Substitutions in a 68-residue minibinder against an S24 family peptidase from Lactococcus

Target, S24 family peptidase (possibly one domain of the protein): MENFATEPDVRYDYAAEIEGNSMEPKFHSGDIALIRKTHVNDYDGCVCVIDDIANQRVYIKKIHIEDTHVRLESLNKDTYDNGELIYPDILLENTENLRLIGKVIDSFKPIEIK
Starting minibinder: MRYRVFVMINTPDDFDGLSPLSPTLVLYPKTIWYDVDDEELREIVRYYEERFRRWREKGLFKVVARLE

Predicted starting complex, target first:
């Protein structure tokens, strides 16, 4: 055990296991997302993890910074039979209770360990 | 073969007030990784699974790997 090589990758800070289908086809349920914590304003158009403190929820979404709001886009564009998106964009006019956790910089489907 | 193994740990002290359980993802604020071969993969998985069994049973610990 003590002979294992350890090479920390400082390019990411957190890991997350994705649940559900809202970011299909790019990200699948059970995938591992690797997240870099960032404080710079380079997250517009990026897939990020966001903590919505007011609703006690954490999202993985593509962020769009727009004039009057922040728009959280789910990549999955599947619709119900009536043509409505299953995962519609979320428009947030008040961001005081949002915490940007970081940007998703990589993801992978974990292999089965036997 | 070469793998990168991630030991993913959720301790309440690592995120101030953030719930690790969410309808869209499970967040792990502490991650240790190793680059290993087939034999080392089995050894490191066994080591962490035995040492952190109670945490794994509570959903506070997970070991995953990707092929490099």

The binder lies against a largely nonpolar surface of the target. Tyr12, Tyr14, Ala15, Ile32, Leu34, Val58 and Phe108 form much of it, with Phe4 to one side and Ile111 and Ile113 in a loop at another. Acidic target residues, among them Asp9, Glu17, Asp51 and Asp106, add negative charge. In the starting binder, Tyr3, Phe6, Met8, Leu25 and Val64 supply nonpolar contacts, Lys62 and Arg66 form salt bridges with target Glu17 and Asp106, and several strand residues pair with the target backbone to backbone.

Structures and binding effects alike are computed, the effects by scoring modelled interfaces; nothing here is measured. Each trial is compared with the parent sequence, meaning the best design so far, which is replaced only when a trial is predicted to improve on it.

Trial 1 combines F15Y, Y28V, W33F and E40L, and is predicted to impair binding, so the parent sequence stays. Before the change, binder Trp33 packs against target Pro8, Asp9 and Tyr12, and Tyr28 pairs through its backbone with target Ala15. Phe33 and Leu40 find no steady partner, Val28 leans on target Tyr14 instead, and the whole pose shifts. The smaller side chain at 33 may leave contact area unfilled, but the four effects cannot be separated.

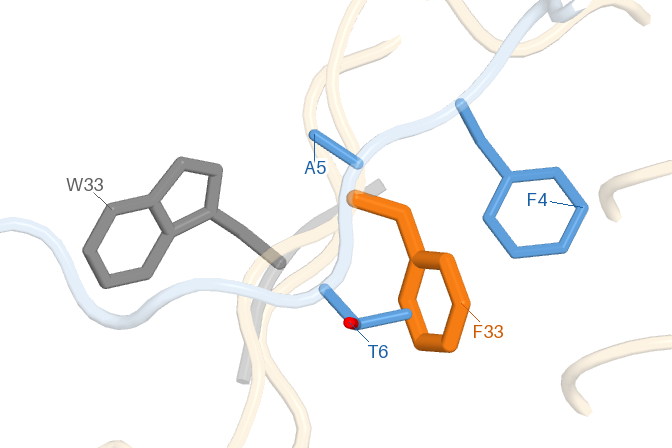
W33F, with the old side chain in gray, the new one in orange and target Phe4, Ala5 and Thr6 in blue. Each close-up shows one of several predicted models, with close polar atoms joined by dashes; the discussion ignores those that don't recur across predictions.

Trial 2 makes the single substitution V64A, and predicted affinity is essentially unchanged; the parent sequence is kept. Binder Val64, in the last strand, packs on target Ile32, Phe108 and Pro110. Ala64 still reaches Ile32 and Phe108 but gives up Pro110, as its smaller size would suggest.

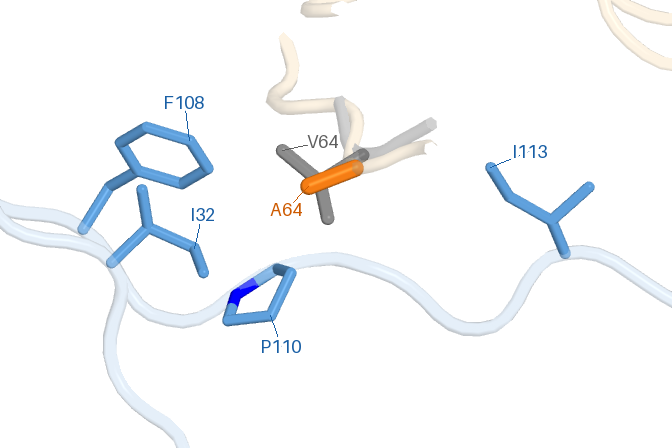
V64A beside target Ile32, Phe108, Pro110 and Ile113.

Trial 3 tests T24G alone, and it comes out ahead in the prediction, becoming the new parent sequence. Thr24 pairs with target Glu19 and its side chain hydrogen-bonds to the backbone of target Val58; Gly24 loses both and only grazes Val58. Elsewhere, Leu18 gains target Tyr14 and Ser22 gains target Arg57, while Val26 loses its pairing with Glu17. The contact changes do not clearly account for the gain, though removing a side chain here may let its neighbors settle closer.

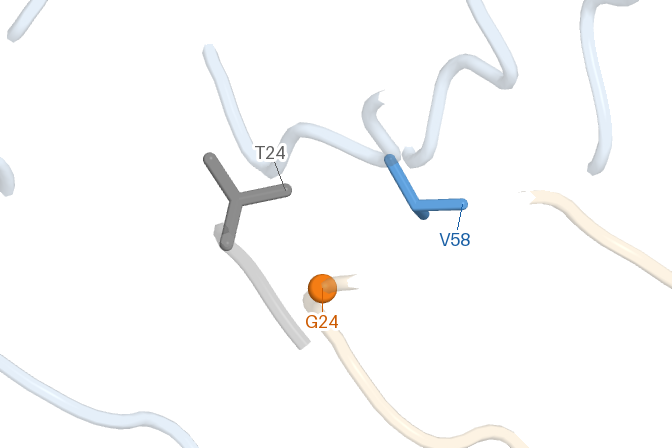
T24G beside target Val58.

Trial 4 introduces F6W, L21V, Y28W and L67Y together, a poorer predicted binder than the parent sequence, which is retained. Trp6 adds a hydrogen bond to target Tyr12, Trp28 keeps the backbone pairing with target Ala15 and also packs on Glu17, and Tyr67 gains Ile111. Against this, the smaller Val21 loses target Asp51, and Met8 loses Ala15 and Ile32. One possibility is that the added bulk displaces Met8, but no single substitution can be blamed.

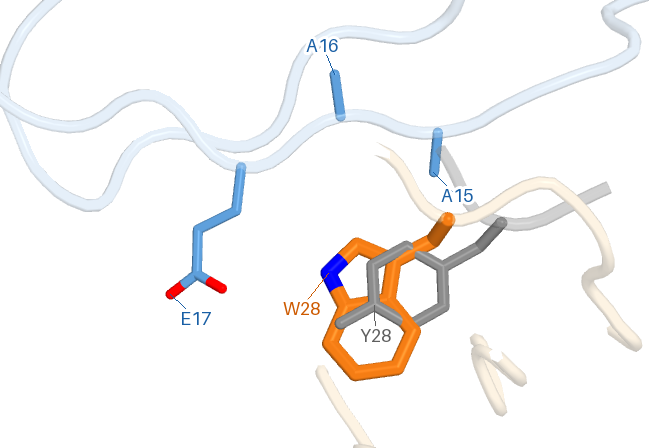
Y28W beside target Ala15, Ala16 and Glu17.

Trial 5 is Y28F alone, and it is predicted to destabilize the complex strongly; the parent sequence stands. The substitution removes only a hydroxyl, yet Phe28 loses the backbone pairing with target Ala15 and merely brushes that residue. Leu25 also loses target Ala16 and Val49. The less polar side chain may favor a different local arrangement, though the contacts do not show what the hydroxyl itself does.

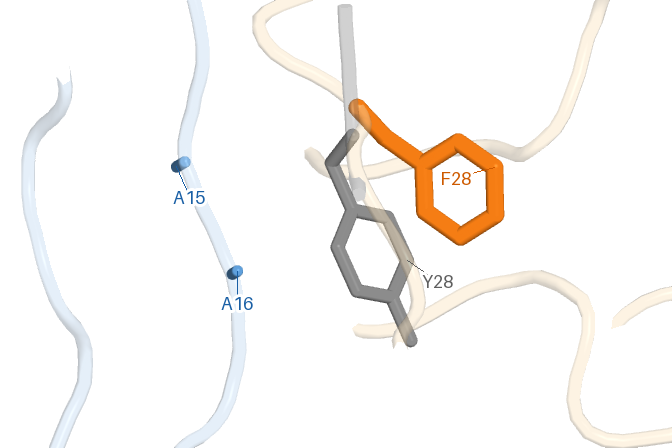
Y28F beside target Ala15 and Ala16.

Trial 6 places E49A on the binder's helix, with no appreciable change in predicted binding, and the parent sequence carries on. Neither Glu49 nor Ala49 has a steady target contact. This fits the neutral result, even though Asp16, Leu18 and Ser22 each pick up a contact elsewhere.

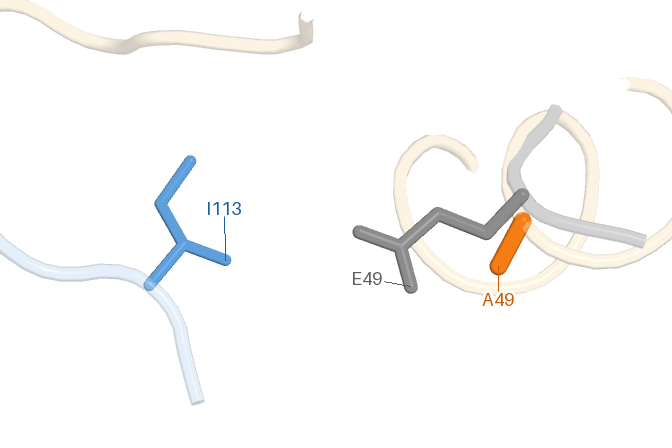
E49A, with target Ile113 drawn.

Trial 7 pairs K62M with V63K. Predicted affinity decreases sharply, and the parent sequence remains. Lys62 holds a salt bridge with target Glu17; uncharged Met62 cannot, and it only skims Ile113. Lys63 now packs on target Ile32, Phe108 and Pro110, while Val64 moves away from Ile32 and Pro110 toward Ile111 and Ile113. Losing the charge pair and putting a charged side chain on a nonpolar patch both plausibly cost binding, in shares that stay unknown.

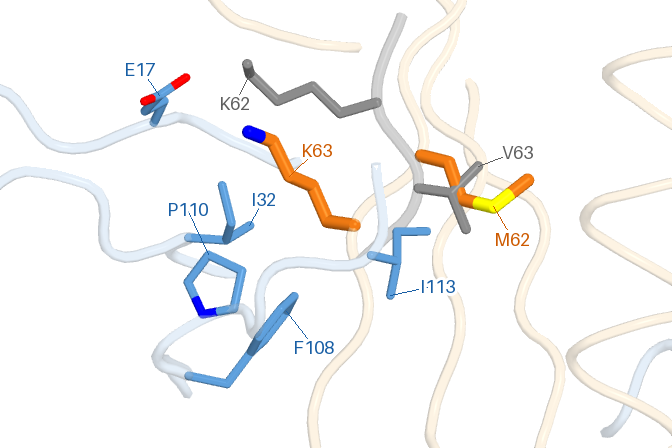
K62M and V63K beside target Glu17, Ile32, Phe108, Pro110 and Ile113.

Trial 8 joins Y28L to E49Q and falls behind in the prediction, leaving the parent sequence in place. Leu28 has no steady target contact, so both the packing and the backbone pairing with target Ala15 disappear, and Leu25 loses Val58. Residue 49 touches nothing before or after. The loss of aromatic packing at 28 is the likelier cause, though the pair was not split.

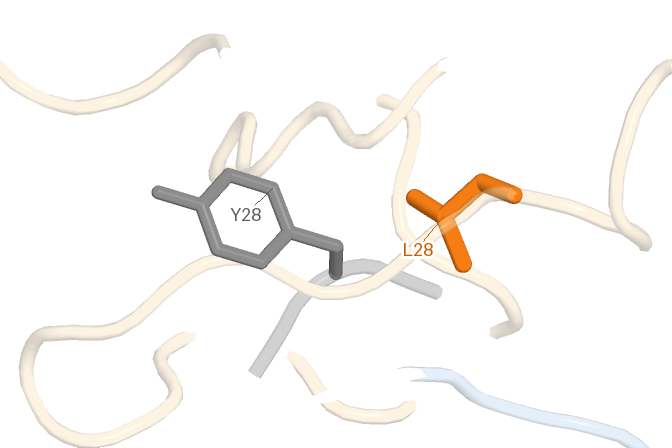
Y28L, with no target residue close enough to be drawn.

Trial 9 brings in F6Y, L21Q, V64W and R66K, and is a far poorer predicted binder; the parent sequence holds. The model does not settle on a trustworthy placement for this variant, so its new contacts cannot be read. Two of the changes, a polar Gln21 and a bulky Trp64, alter side chains that had packed on the target, but which substitution does the damage is unknown.

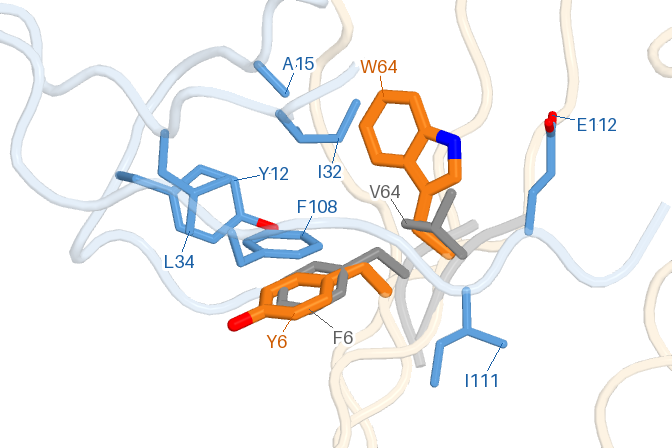
F6Y and V64W, with target Tyr12, Ala15, Ile32, Leu34, Phe108, Ile111 and Glu112 drawn.

Trial 10 changes L21F, E49L, A65L and R66L at once. The set is predicted to destabilize the complex, and the parent sequence is unchanged. Leu66 still packs on target Phe108 but, being uncharged, cannot keep Arg66's salt bridge with Asp106. Phe21 loses Asp51, and Leu65 keeps its backbone pairing with Ile111 while its packing moves to Ile113. Leu49 does gain target Lys114. The lost salt bridge may contribute, but the trial does not isolate it.

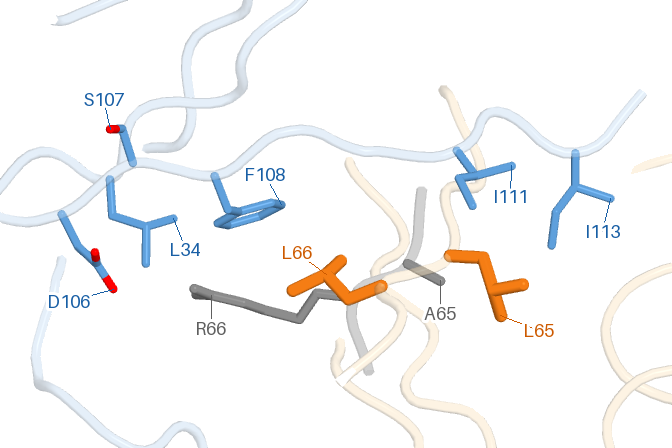
A65L and R66L beside target Leu34, Asp106, Ser107, Phe108, Ile111 and Ile113.

Trial 11 applies L21Y, G24I, V45I and A65L, and predicted binding is much weaker; the parent sequence persists. Ile24 regains the backbone pairing with target Glu19 and packs on Tyr59, Ile45 still meets Ile113, and Leu65 packs on both Ile111 and Ile113. Tyr21, however, loses Asp51, and Tyr3 and Val64 lose Ile111 and Ile32. More contact at the changed positions does not help here, perhaps because the larger side chains crowd the interface.

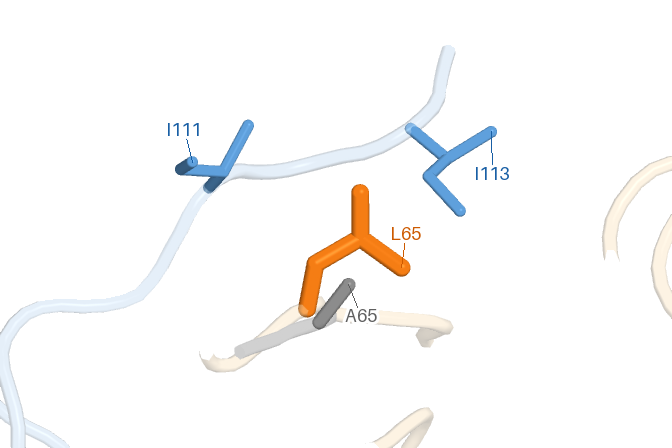
A65L beside target Ile111 and Ile113.

Trial 12 consists of L21N, E43N, A65H and R66N, and is predicted to impair binding, so the parent sequence is kept. Asn66 has no steady contact where Arg66 had bridged target Asp106 and packed on Phe108. His65 loses the backbone pairing with Ile111, and Asn21 loses Asp51. Asn43, like Glu43, scarcely meets Met1. Losing the positive charge at 66 could matter, but the other changes cloud the picture.

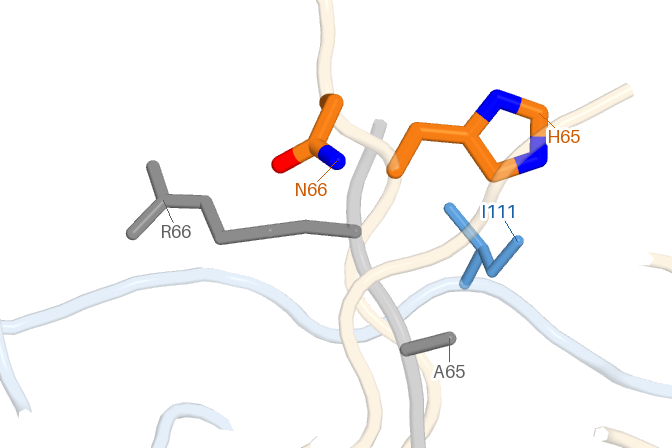
A65H and R66N, with target Ile111 drawn.

Trial 13 combines F6L, P20N, P23G and F52Y. It is a better predicted binder and becomes the parent sequence. Leu6 keeps target Phe108 but drops Tyr12. Asn20 loses a backbone hydrogen bond to Arg99, and Gly23 loses its pairing with Val58 and its packing on Gln56. Position 52 has no steady target contact with either residue. Val5 and Ala65 gain Ile113, and Trp33 gains Phe108. These contacts do not explain the improvement, and it cannot be assigned to one substitution.

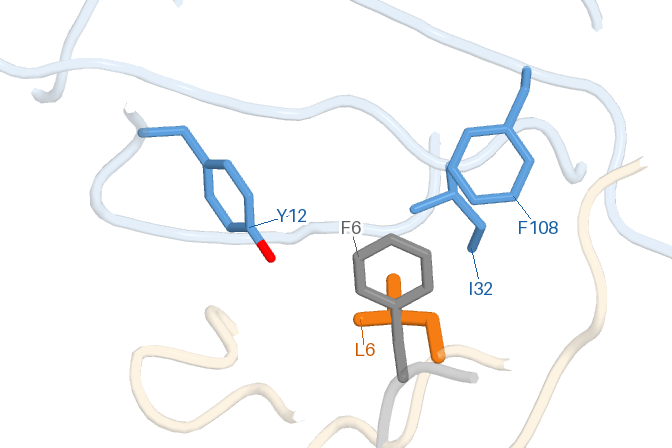
F6L beside target Tyr12, Ile32 and Phe108.

Trial 14 is the single substitution A65F, predicted to weaken binding greatly; the parent sequence stays as it was. Phe65 keeps the backbone pairing with target Ile111 and packs on both Ile111 and Ile113. Meanwhile Val5 loses Ile113, Ser22 loses a side-chain hydrogen bond to Asp51, and Leu27 loses Ile101. The large ring probably disturbs the surrounding fit more than its own packing repays.

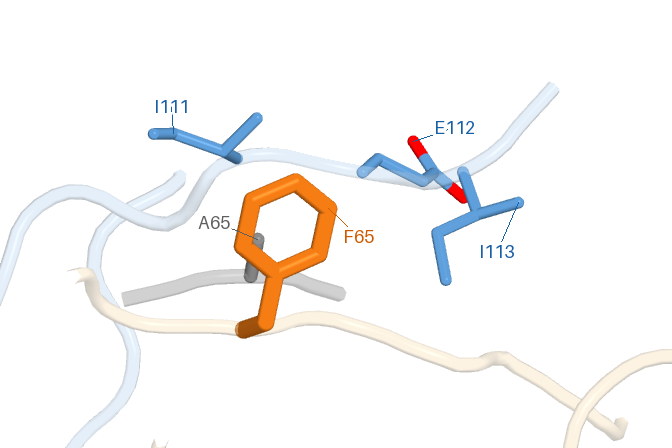
A65F beside target Ile111, Glu112 and Ile113.

Trial 15 sets L18F alongside T31S, and the prediction is a near tie with the parent sequence, which is retained. Phe18 packs firmly on target Tyr14 and Ile101, where Leu18 had made only light contact. Ser31 keeps the hydrogen bond to Tyr12 but, lacking a methyl group, loses the packing. Gains and losses elsewhere are also mixed, in keeping with the level result.

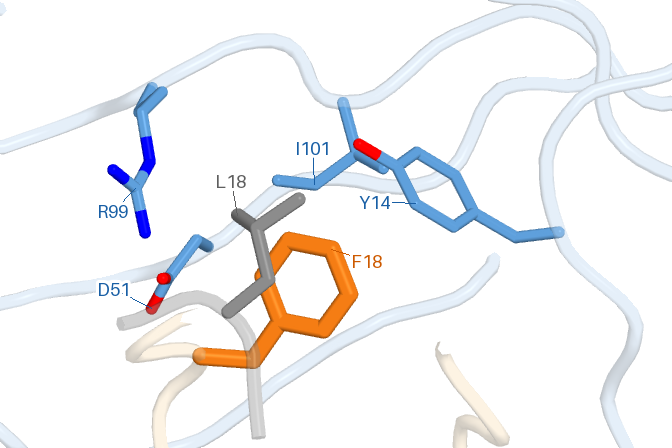
L18F beside target Tyr14, Asp51, Arg99 and Ile101.

Trial 16 pairs N20I with L25I, and predicted affinity increases, making this the new parent sequence. Residue 25 packs on target Val58 before and after, and residue 20 has no steady target contact either way. Both new side chains are nonpolar and branched, but the contacts do not reveal why the pair helps or which member matters.

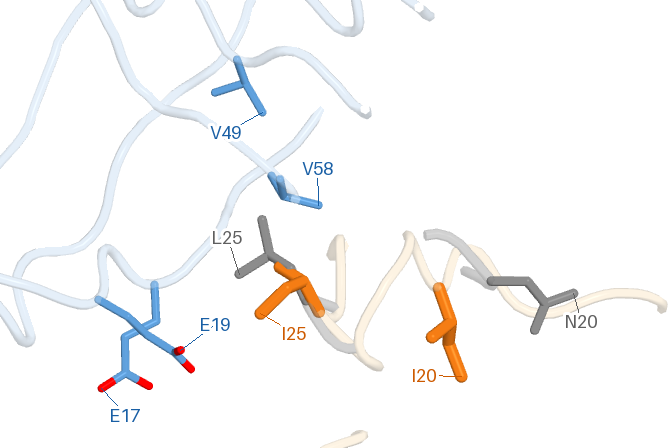
N20I and L25I, with target Glu17, Glu19, Val49 and Val58 drawn.

Trial 17 couples L21K with L27Q and comes out behind in the prediction; the parent sequence remains. Leu21 packs on target Asp51, Val58 and Ile101, whereas Lys21 has no steady contact. Gln27 keeps Tyr14 but loses Ile101, and Ser22 loses its hydrogen bonds to Asp51. Replacing two nonpolar side chains with polar ones probably suits this patch poorly, although the two effects are merged.

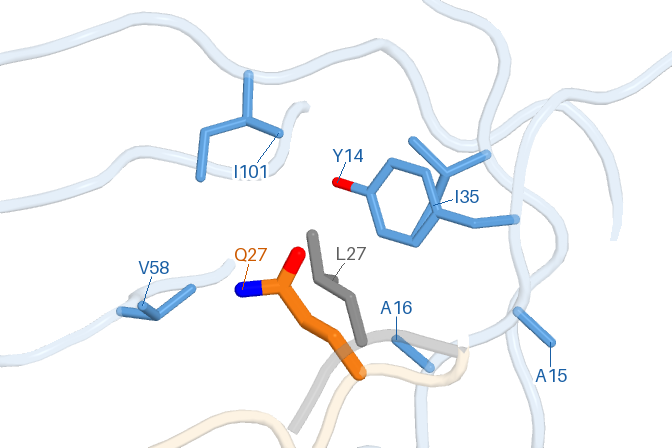
L27Q beside target Tyr14, Ala15, Ala16, Ile35, Val58 and Ile101.

Trial 18 returns to E49A, now alone in the current parent sequence, and this time it is a poorer predicted binder; the parent sequence is not replaced. Residue 49 again has no steady target contact in either form, and the only listed change is a new backbone pairing between Val63 and target Ile113. The contacts leave the loss unexplained, and the earlier neutral result shows that the effect depends on the surrounding sequence.

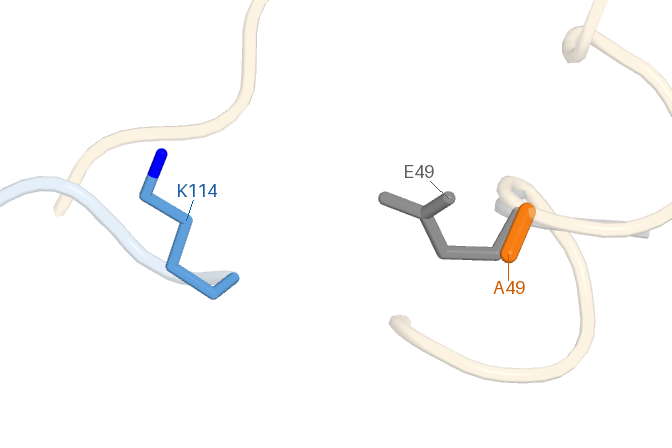
E49A, with target Lys114 drawn.

Trial 19 makes L21R by itself, and it is predicted to impair binding, leaving the parent sequence as it is. Arg21 gains a salt bridge with target Asp51 and still packs on Val58, but it loses Ile101. Nearby, Ser22 loses its hydrogen bonds to Asp51 and its packing on Gln56. The new charge pair apparently does not repay what the nonpolar leucine and its neighbor had provided.

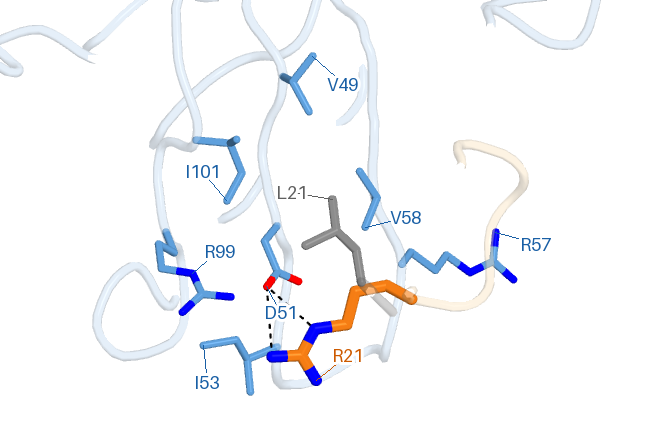
L21R beside target Val49, Asp51, Ile53, Arg57, Val58, Arg99 and Ile101.

The overall best is therefore the sequence from trial 16, a far better predicted binder than the starting design. It carries F6L, P20I, P23G, T24G, L25I and F52Y.

Best design: MRYRVLVMINTPDDFDGLSILSGGIVLYPKTIWYDVDDEELREIVRYYEERYRRWREKGLFKVVARLE

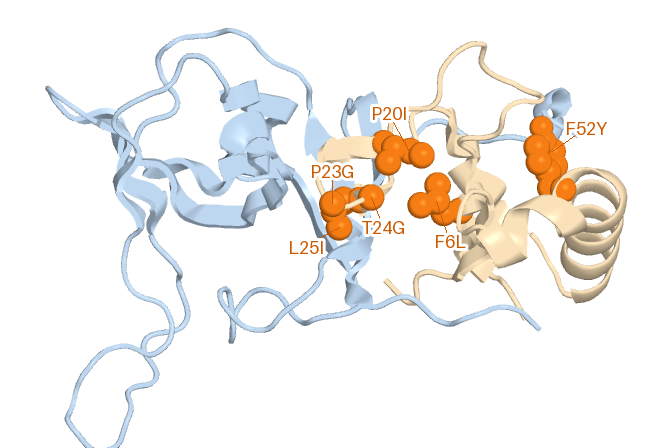
The whole complex, with the target in pale blue, the binder in pale orange and the side chains that differ from the starting design as orange spheres.

Taken together, the predictions favor a binder that matches the nonpolar surface of this target and answers its acidic residues. Position 28 should stay tyrosine, beside target Ala15: phenylalanine alone is strongly unfavorable, and valine, tryptophan and leucine all appear in weaker combinations. Position 21 favors leucine against target Asp51, Val58 and Ile101; arginine alone is worse despite its salt bridge, and every other replacement sits in a losing set. Position 65 needs a small side chain beside target Ile111 and Ile113, since phenylalanine alone costs much and leucine and histidine occur only in poorer combinations. Position 24 favors glycine over threonine.

Other lessons are less certain. Lys62 and Arg66 are worth keeping opposite target Glu17 and Asp106, though their replacements were never tested alone. Position 64 tolerates alanine, while tryptophan appears only in a poor combination. Leucine at 6 and isoleucine at 20 and 25 come from favorable groups, so their separate worth is unknown. Position 49 is best left as glutamate in the final sequence, for reasons the contacts do not show. The main things to avoid are bulk at 65, polar or charged replacements at 21, and trading away an established network for one new contact.